# Designing a minibinder for a universal stress protein

How does a small protein grip a surface that mixes oily side chains, exposed backbone and charged groups? Any polar group it buries gives up water and needs a new partner, while any nonpolar group has to fit the space available. That is the problem posed by this site on a universal stress protein from Haloferacales. All structures here are predicted, and every verdict on binding is computed from them, not measured.

Target sequence, possibly one domain of the protein: MSILVPVREDAHSKNTIPLGYDLAKKYDEKLVALHVIPQKEFEEYKKSLTEISEFDDYSFTQEASKAKTIAKQIVEIHLDEFDSTRIETRGRVGDRAEEILLEADELDPRFMVAGGRRKSPVGKALFGSTTQEILLSSENPVVTTMQD

Starting binder, 69 residues: SEAIEKLVEEDKPDEPFFVVGKNIVVLYFKTPKGEYKSLRYENISGVTIEELIEYFDELADKAEEKYFN

Co-folded model of the target and the binder:
Amino acid sequence: MSILVPVREDAHSKNTIPLGYDLAKKYDEKLVALHVIPQKEFEEYKKSLTEISEFDDYSFTQEASKAKTIAKQIVEIHLDEFDSTRIETRGRVGDRAEEILLEADELDPRFMVAGGRRKSPVGKALFGSTTQEILLSSENPVVTTMQD
Amino acid sequence: SEAIEKLVEEDKPDEPFFVVGKNIVVLYFKTPKGEYKSLRYENISGVTIEELIEYFDELADKAEEKYFN
Repeated sequence: MSILVPVREDAHSKNTIPLGYDLAKKYDEKLVALHVIPQKEFEEYKKSLTEISEFDDYSFTQEASKAKTIAKQIVEIHLDEFDSTRIETRGRVGDRAEEILLEADELDPRFMVAGGRRKSPVGKALFGSTTQEILLSSENPVVTTMQD
Repeated sequence: SEAIEKLVEEDKPDEPFFVVGKNIVVLYFKTPKGEYKSLRYENISGVTIEELIEYFDELADKAEEKYFN
């Protein structure tokens, strides 16, 4: 089994990635870091290319590979000294929550790790729309991290 | 669940976090005295996102009331 951590360029990754890695170590499993390039962003980029350019064969596979590279970069930013053989990176294109849940179906992870924010012990929990959809729809346990 | 308890017992993270399972929500946190505690709701199913957020807020409020004064 594995620990699935959706990653993106935001403040939550500083908390979700280290927790996910610690869980992976404790179970002697892999951390699977997944980045999803949103469908809208991909379609806008693709449209821009087709209007100007010779990139007729730019493909979904190339964009997913780009997302995998982004996932690797995000993991490397948020982990000091780590066992690279424990980490696996993956990329997808589409609706973030939908693609994350599809990846979870394929992996059957022990946990997913998702970001949340809490201003203080007294404040309400704040979750983005992607985390909310994961919390409602996941068949796997979800660990949320809270901002310090 | 058992991995989370092991993490809390051994690494003792400072930040609170929730674990959401099929019909359970657990809050793990560190008290001002340095003690690790958990609070939970069990046998919850068929909830909306608003109800789930209410469970998070209720657990946080209970933890604050009981341990953070």

The binder lays its first strand alongside target residues V142 to T144. Its first helix lies near target K26, Y27 and F111, and its second near target A125, F127 and L135. Each round alters the best design so far, called the parent. Changed positions always belong to the binder.

## Round 1: F56W

Binder F56, in the second helix, rests against target A125, F127 and L135. What does a larger ring do here?

Result: Predicted affinity is about the same, and the parent stays. W56 keeps target F127 and L135 but loses A125, so the extra bulk seems tolerated without adding anything.

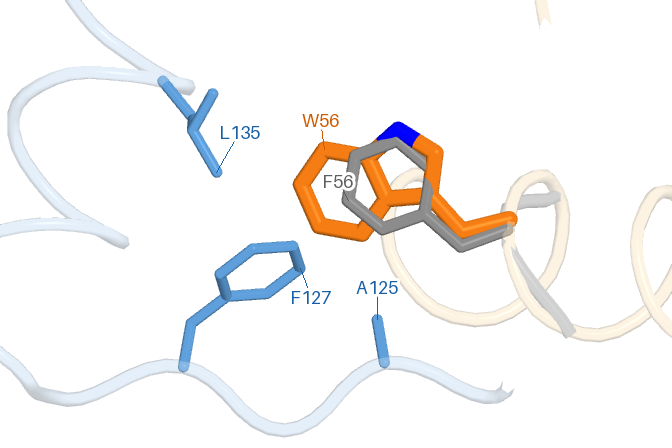
F56W beside target A125, F127 and L135, with the old side chain gray, the new one orange and target residues blue. Here and below, any dashes link polar atoms that lie close in one sampled model; some don't hold up in repeat predictions, and the text doesn't count them.

## Round 2: F18Y/V20I

Both positions lie in the first strand. Binder F18 hydrogen-bonds to the backbone of target T144 and touches M146, while binder V20 pairs with target V142 and touches L135. How do slightly larger side chains fare?

Result: The design performs much like the parent in silico and is set aside. The strand pairing holds, and Y18 adds a hydrogen bond to the backbone of target G123. That bond may only replace one made with water.

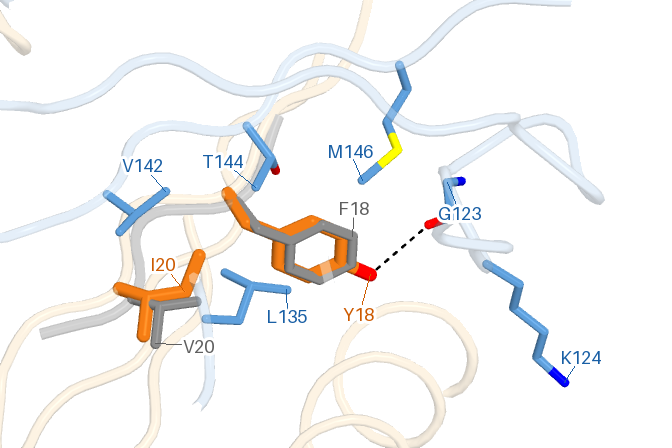
F18Y/V20I with target G123, L135, V142, T144 and M146.

## Round 3: F17T/T48V

Binder F17, in the first strand, leans on target V143, and binder T48, in a loop, grazes target L136. What follows from shrinking one and making the other nonpolar?

Result: The design is expected to be a weaker binder and is dropped. The model cannot place it reliably, so its contacts are unknown. Losing the ring is a plausible cause, but the two changes cannot be separated.

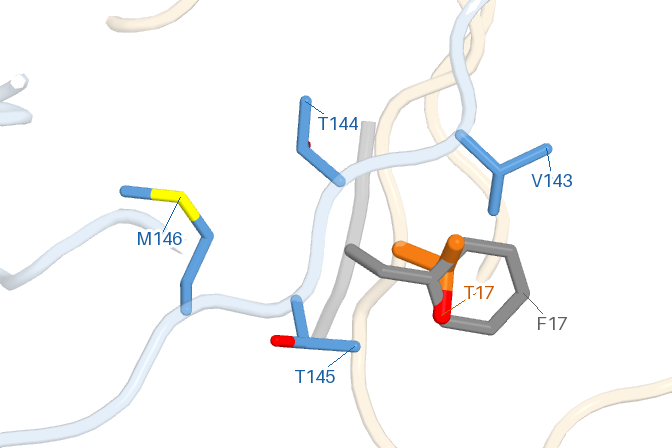
F17T near target V143, T144 and M146.

## Round 4: E15Q

Binder E15, in the loop before the first strand, brushes target M146. Does removing its charge matter?

Result: Predicted affinity decreases, and the parent is kept. No dependable binding geometry emerges, and so faint an original contact does not explain the loss.

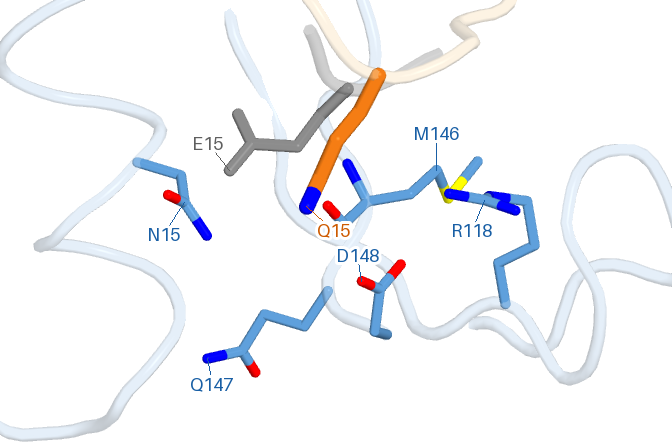
E15Q near target N15, M146, Q147 and D148.

## Round 5: D57G/F68L

Binder D57, in the second helix, lies against target K124 and hydrogen-bonds to the backbone of A125. Binder F68, near the chain's end, has no lasting target contact. Can both be trimmed?

Result: The pair underperforms in silico, with an uncertain placement on the target, and is discarded. Glycine cannot make a side-chain hydrogen bond and tends to loosen helices, though F68L may share the blame.

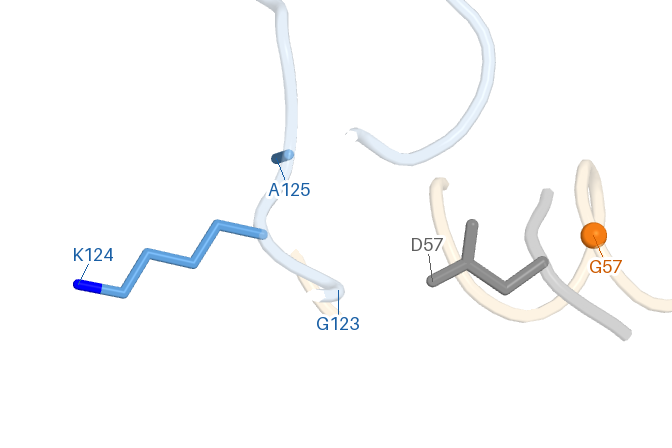
D57G near target G123, K124 and A125.

## Round 6: E15K/F56M/D57E

Binder E15 skims target M146, F56 covers target A125, F127 and L135, and D57 holds the target loop at K124 and A125. What comes of a charge reversal, a flexible nonpolar chain and a longer acid?

Result: Predicted affinity hardly moves, so the parent stands. K15 lightly touches target N15, M146 and D148, and M56 keeps target F127 and L135. E57 loses the hydrogen bond to target A125, suggesting that this bond and the ring at 56 are dispensable, at least in this combination.

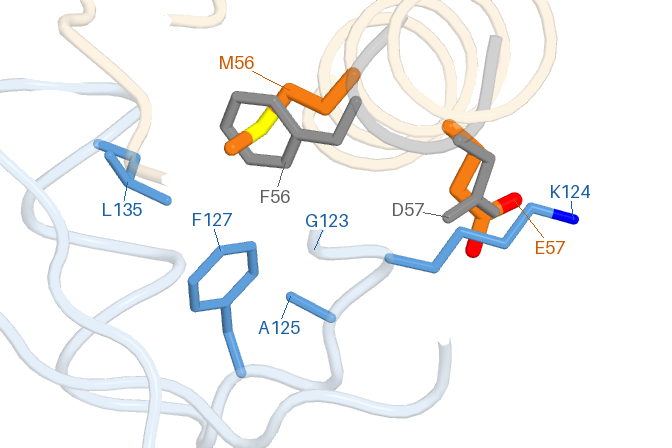
F56M/D57E with target K124, A125, F127 and L135.

## Round 7: D11V/F56L

Binder D11, just after the first helix, forms a salt bridge with target K26 but also sits near the negative target D22. Binder F56 touches target A125, F127 and L135. How do valine and leucine compare?

Result: Predicted affinity increases, and this design becomes the parent. V11 packs against target K26, while L56 keeps only F127. The first helix's contacts rearrange, with binder I4 reaching target P141, L7 reaching target F111, and A3 leaving target Y27. Relief of repulsion from target D22 may outweigh the lost salt bridge, but neither change is tested alone.

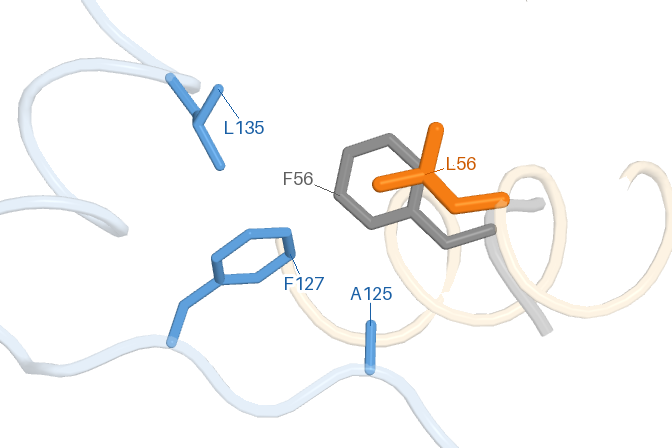
F56L with target A125, F127 and L135.

## Round 8: V20L/L56S/E64Q

Binder V20 sits on target L135, L56 on target F127, and E64, late in the second helix, only grazes target P121 and V122. What is the effect of a reshaped strand residue, a small polar residue and a neutral amide?

Result: Together they are expected to reduce affinity and are not kept. L20 preserves the strand contacts and Q64 packs against target V122, but S56 leaves target F127 and merely brushes R118 and A125. Uncovering that ring is a likely cost, though leucine may also suit the strand less well than valine.

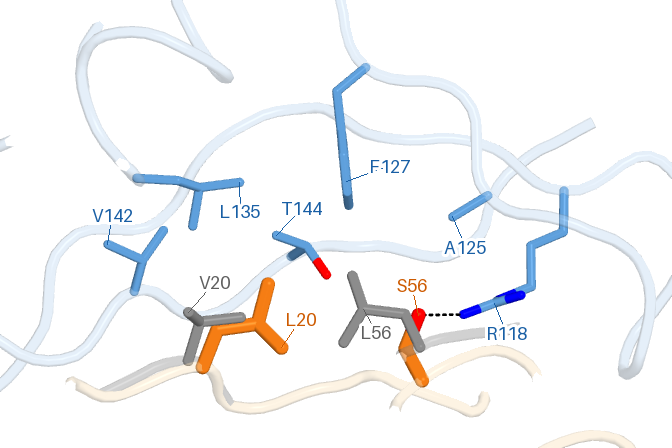
V20L/L56S with target R118, A125, F127, L135 and V142.

## Round 9: V19L/K22L

Binder V19, in the first strand, touches target V143, and K22, in the next loop, forms a salt bridge with target E139. What do two leucines bring?

Result: Expected binding is essentially unchanged, and the parent remains. L19 trades target V143 for F111 and P141, while L22 makes no regular contact. Either the exposed salt bridge is worth little or the new packing offsets its loss.

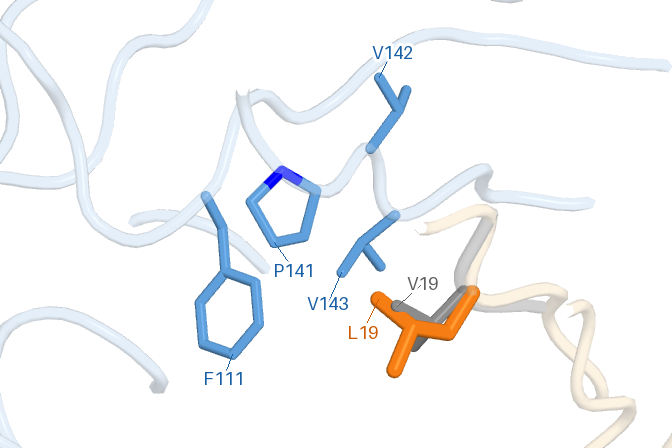
V19L with target F111, P141 and V143.

## Round 10: K6E

Binder K6, in the first helix, barely reaches target Y27. What does reversing its charge do?

Result: The design ties with the parent in silico and is not adopted. E6 forms a salt bridge with target R110, but water probably competes well for both charges at this edge of the site.

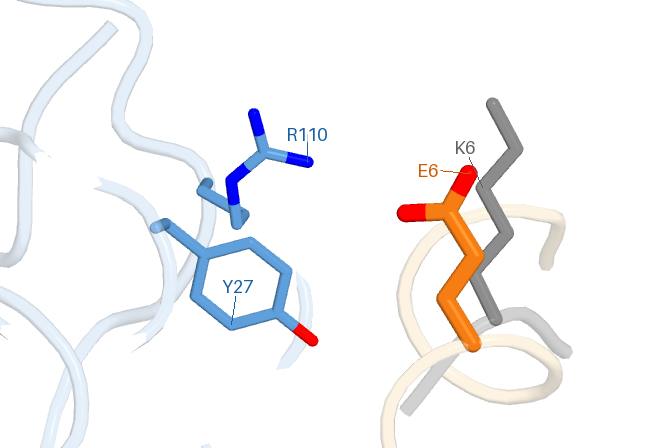
K6E with target Y27 and R110.

## Round 11: E9K

Binder E9, also in the first helix, has no consistent partner on the target. Does its charge count?

Result: Predicted affinity stays level, leaving the parent in place. K9 finds no partner either, as would be expected of a position facing solvent.

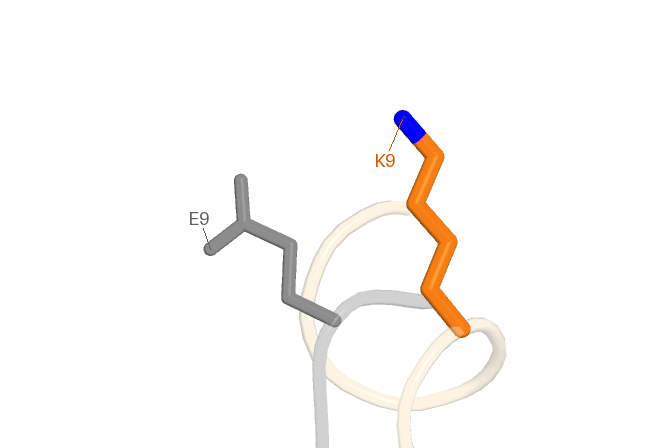
E9K, with no target residue close enough to be drawn.

## Round 12: L7E/E64D

Binder L7 nestles against target Y27 and F111, while E64 skims target P121 and V122. How does the site take an acid at 7 and a shorter acid at 64?

Result: The design is expected to bind about as well as the parent, which is retained. E7 only grazes target Y27, and D64 only target P121. Binder F17 gains target L19, which might compensate, or the packing at 7 may simply contribute little.

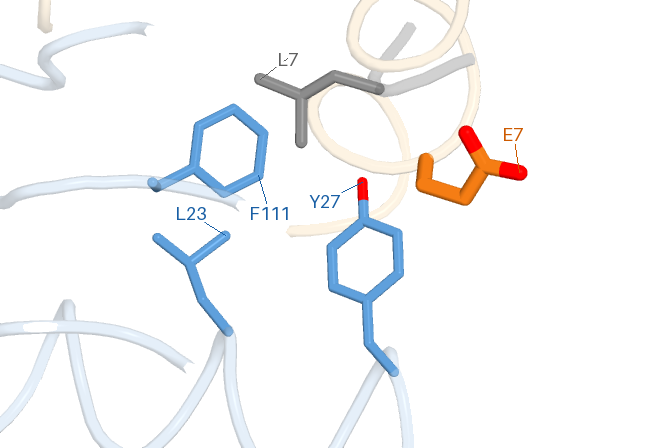
L7E with target L23, Y27 and F111.

## Round 13: Y41K

Binder Y41, in the third strand, makes no sustained contact with the target. What if it becomes lysine?

Result: There is no real difference in silico, and the parent carries on. K41 also stays clear of the target, which probably explains the indifference.

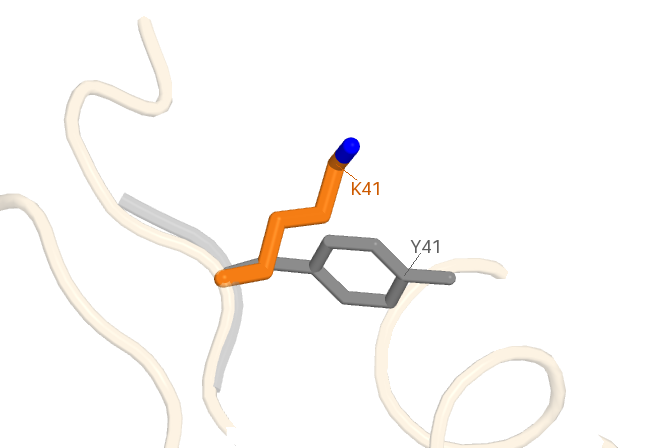
Y41K, with no target residue near enough to show.

## Round 14: K6E/E15K/P16A

In the parent, binder K6, E15 and P16 make only glancing contacts, with target Y27, Q147 and M146 respectively. What happens with two charge reversals and the loop's proline replaced?

Result: This combination outperforms the parent in silico and replaces it. E6 pairs with target R110, K15 brushes target N15, and A16 packs against target M146. Binder F17 also gains target L19, and D57 a salt bridge with target R117. Since K6E alone made no difference, the loop changes probably matter, perhaps by letting the backbone settle closer to the target.

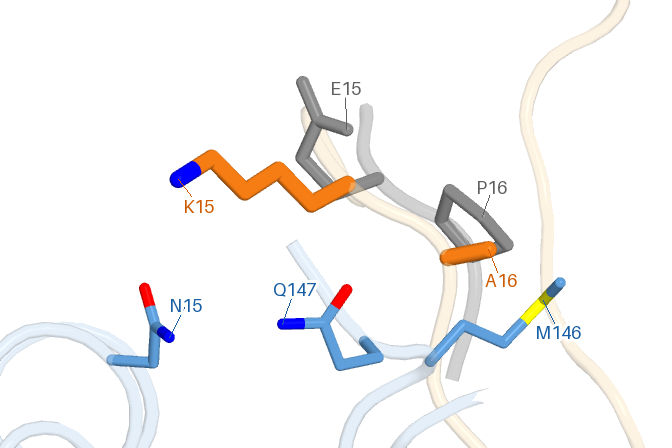
P16A/E15K with target N15, M146 and Q147.

## Round 15: K12M/V20F

Binder K12, in a loop, just reaches target K26. Binder V20 pairs with target V142 and rests on L135. How do methionine and phenylalanine fare?

Result: Predicted affinity decreases sharply, and the changes are rejected. M12 has no stable contact. F20 touches target L135, V142 and T144, but binder F17 loses target L19, F18 loses its packing on target T144, and D57 loses target R117. The ring may crowd the paired strands, although it is not tested alone.

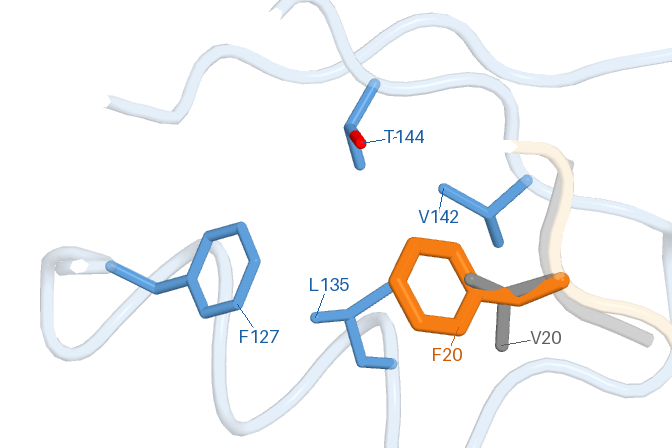
V20F with target F127, L135, V142 and T144.

## Round 16: S1D/V11L

Binder S1, at the chain's start, has no fixed target contact, and V11 lies against target L23 and K26. What do an added charge and a longer nonpolar side chain do?

Result: The design is expected to bind more weakly, so the parent stays. D1 finds no partner and L11 keeps both neighbors, while binder F18 loses packing on target T144 and D57 loses target R117. Leucine may nudge the binder out of position, but the local contacts do not identify a cause.

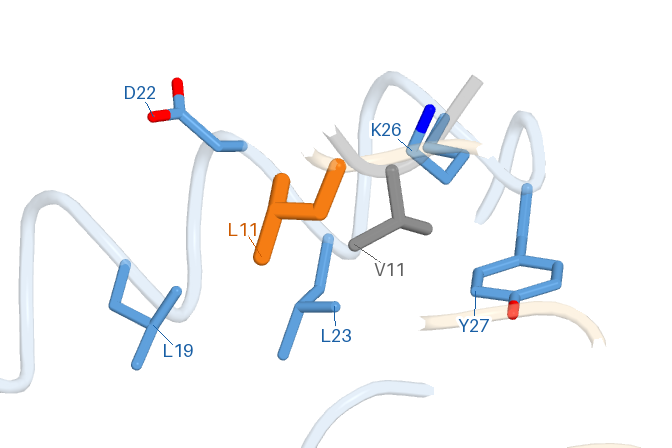
V11L with target L19, D22, L23, K26 and Y27.

## Round 17: I53P

Binder I53, within the second helix, touches target A125 and F127. What does proline do in its place?

Result: The design underperforms by a wide margin in silico and is dropped. P53 keeps target A125 but loses F127. Proline also lacks the backbone NH that a helix needs, so it probably disturbs both the packing and the helix that presents it.

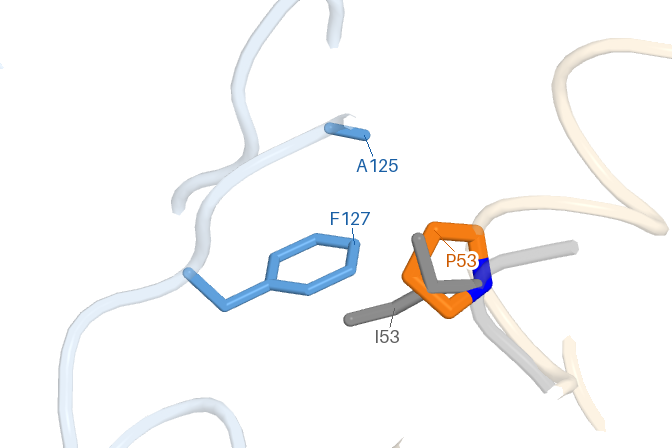
I53P with target A125 and F127.

## Round 18: L27N

Binder L27, in the second strand, packs against target M146. Can a polar side chain of similar size stand in?

Result: The change is expected to reduce affinity greatly and is not kept. N27 makes no lasting target contact, and binder D57 loses target R117. An amide is a poor partner for methionine, and it may also weaken the binder's own sheet.

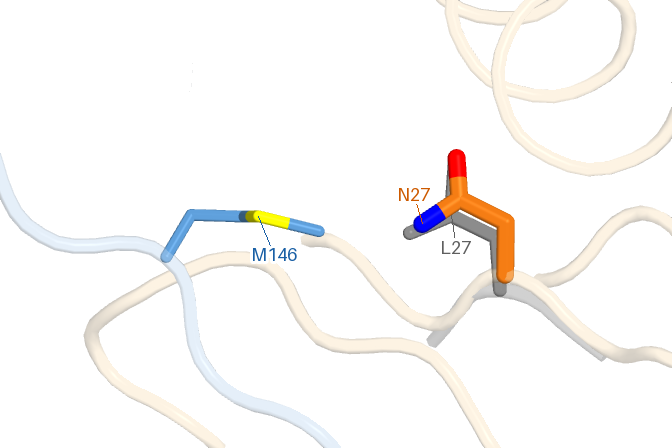
L27N with target M146.

## Round 19: Y28L

Binder Y28, also in the second strand, has no steady contact with the target. What does leucine do here?

Result: Predicted affinity increases, and the change is kept. L28 does not engage the target either, but binder A3 gains target F111 and A60 gains target R118, while D57 loses target R117. The effect is probably indirect, perhaps through altered packing within the binder.

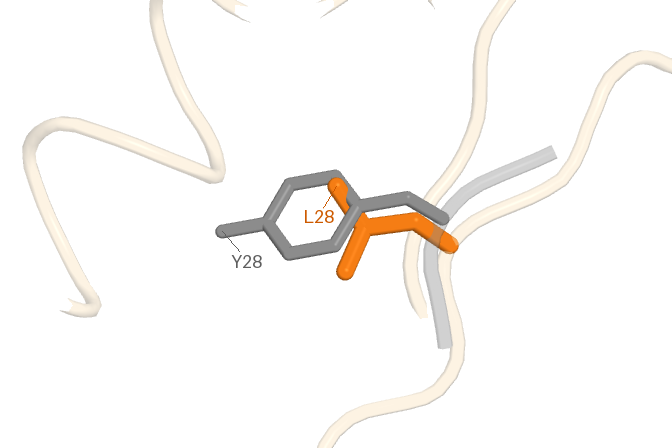
Y28L, with no target residue within drawing range.

## The resulting design

The best design overall comes from round 19 and carries K6E/D11V/E15K/P16A/Y28L/F56L. It is expected to be a much stronger binder than the starting design, and its interface is modelled with confidence.

Final sequence: SEAIEELVEEVKPDKAFFVVGKNIVVLLFKTPKGEYKSLRYENISGVTIEELIEYLDELADKAEEKYFN

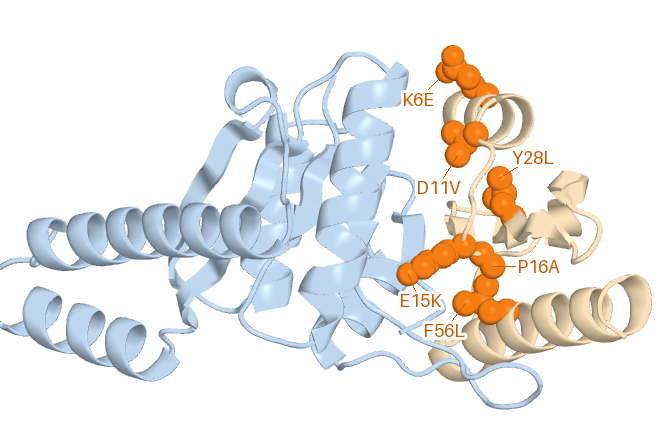
The whole final complex, with the target pale blue, the binder pale orange and side chains that differ from the start as orange spheres.

## What this target wants

The predictions favor a binder strand paired with target V142 and T144 through the backbone of binder positions 20 and 18, with nonpolar side chains around it. Binder F17 covers target L19 and V143, and V19 also meets V143. Target M146 is covered by binder A16, F18 and L27, with the clearest evidence for keeping position 27 nonpolar. At position 20, valine or isoleucine appears to fit, while designs with leucine or phenylalanine fall behind.

They also favor an unbroken second helix with a nonpolar face: binder I49 on target Q132 and L136, L52 on target L135, and I53 and L56 on target F127. Position 56 accepts several sizable nonpolar side chains. At the rim, binder D57 bonds to the backbone of target A125, and E6 and D61 pair with target R110 and R118, although an added salt bridge or hydrogen bond need not raise predicted affinity. Valine at 11, which avoids an acid near target D22, and leucine at 28, away from the interface, both belong to the favored design.

The predictions argue most directly against proline at 53, asparagine at 27 and, without a clear reason, glutamine at 15. Threonine at 17, phenylalanine at 20, serine at 56, glycine at 57 and leucine at 11 also call for caution, though each was tried only alongside other changes.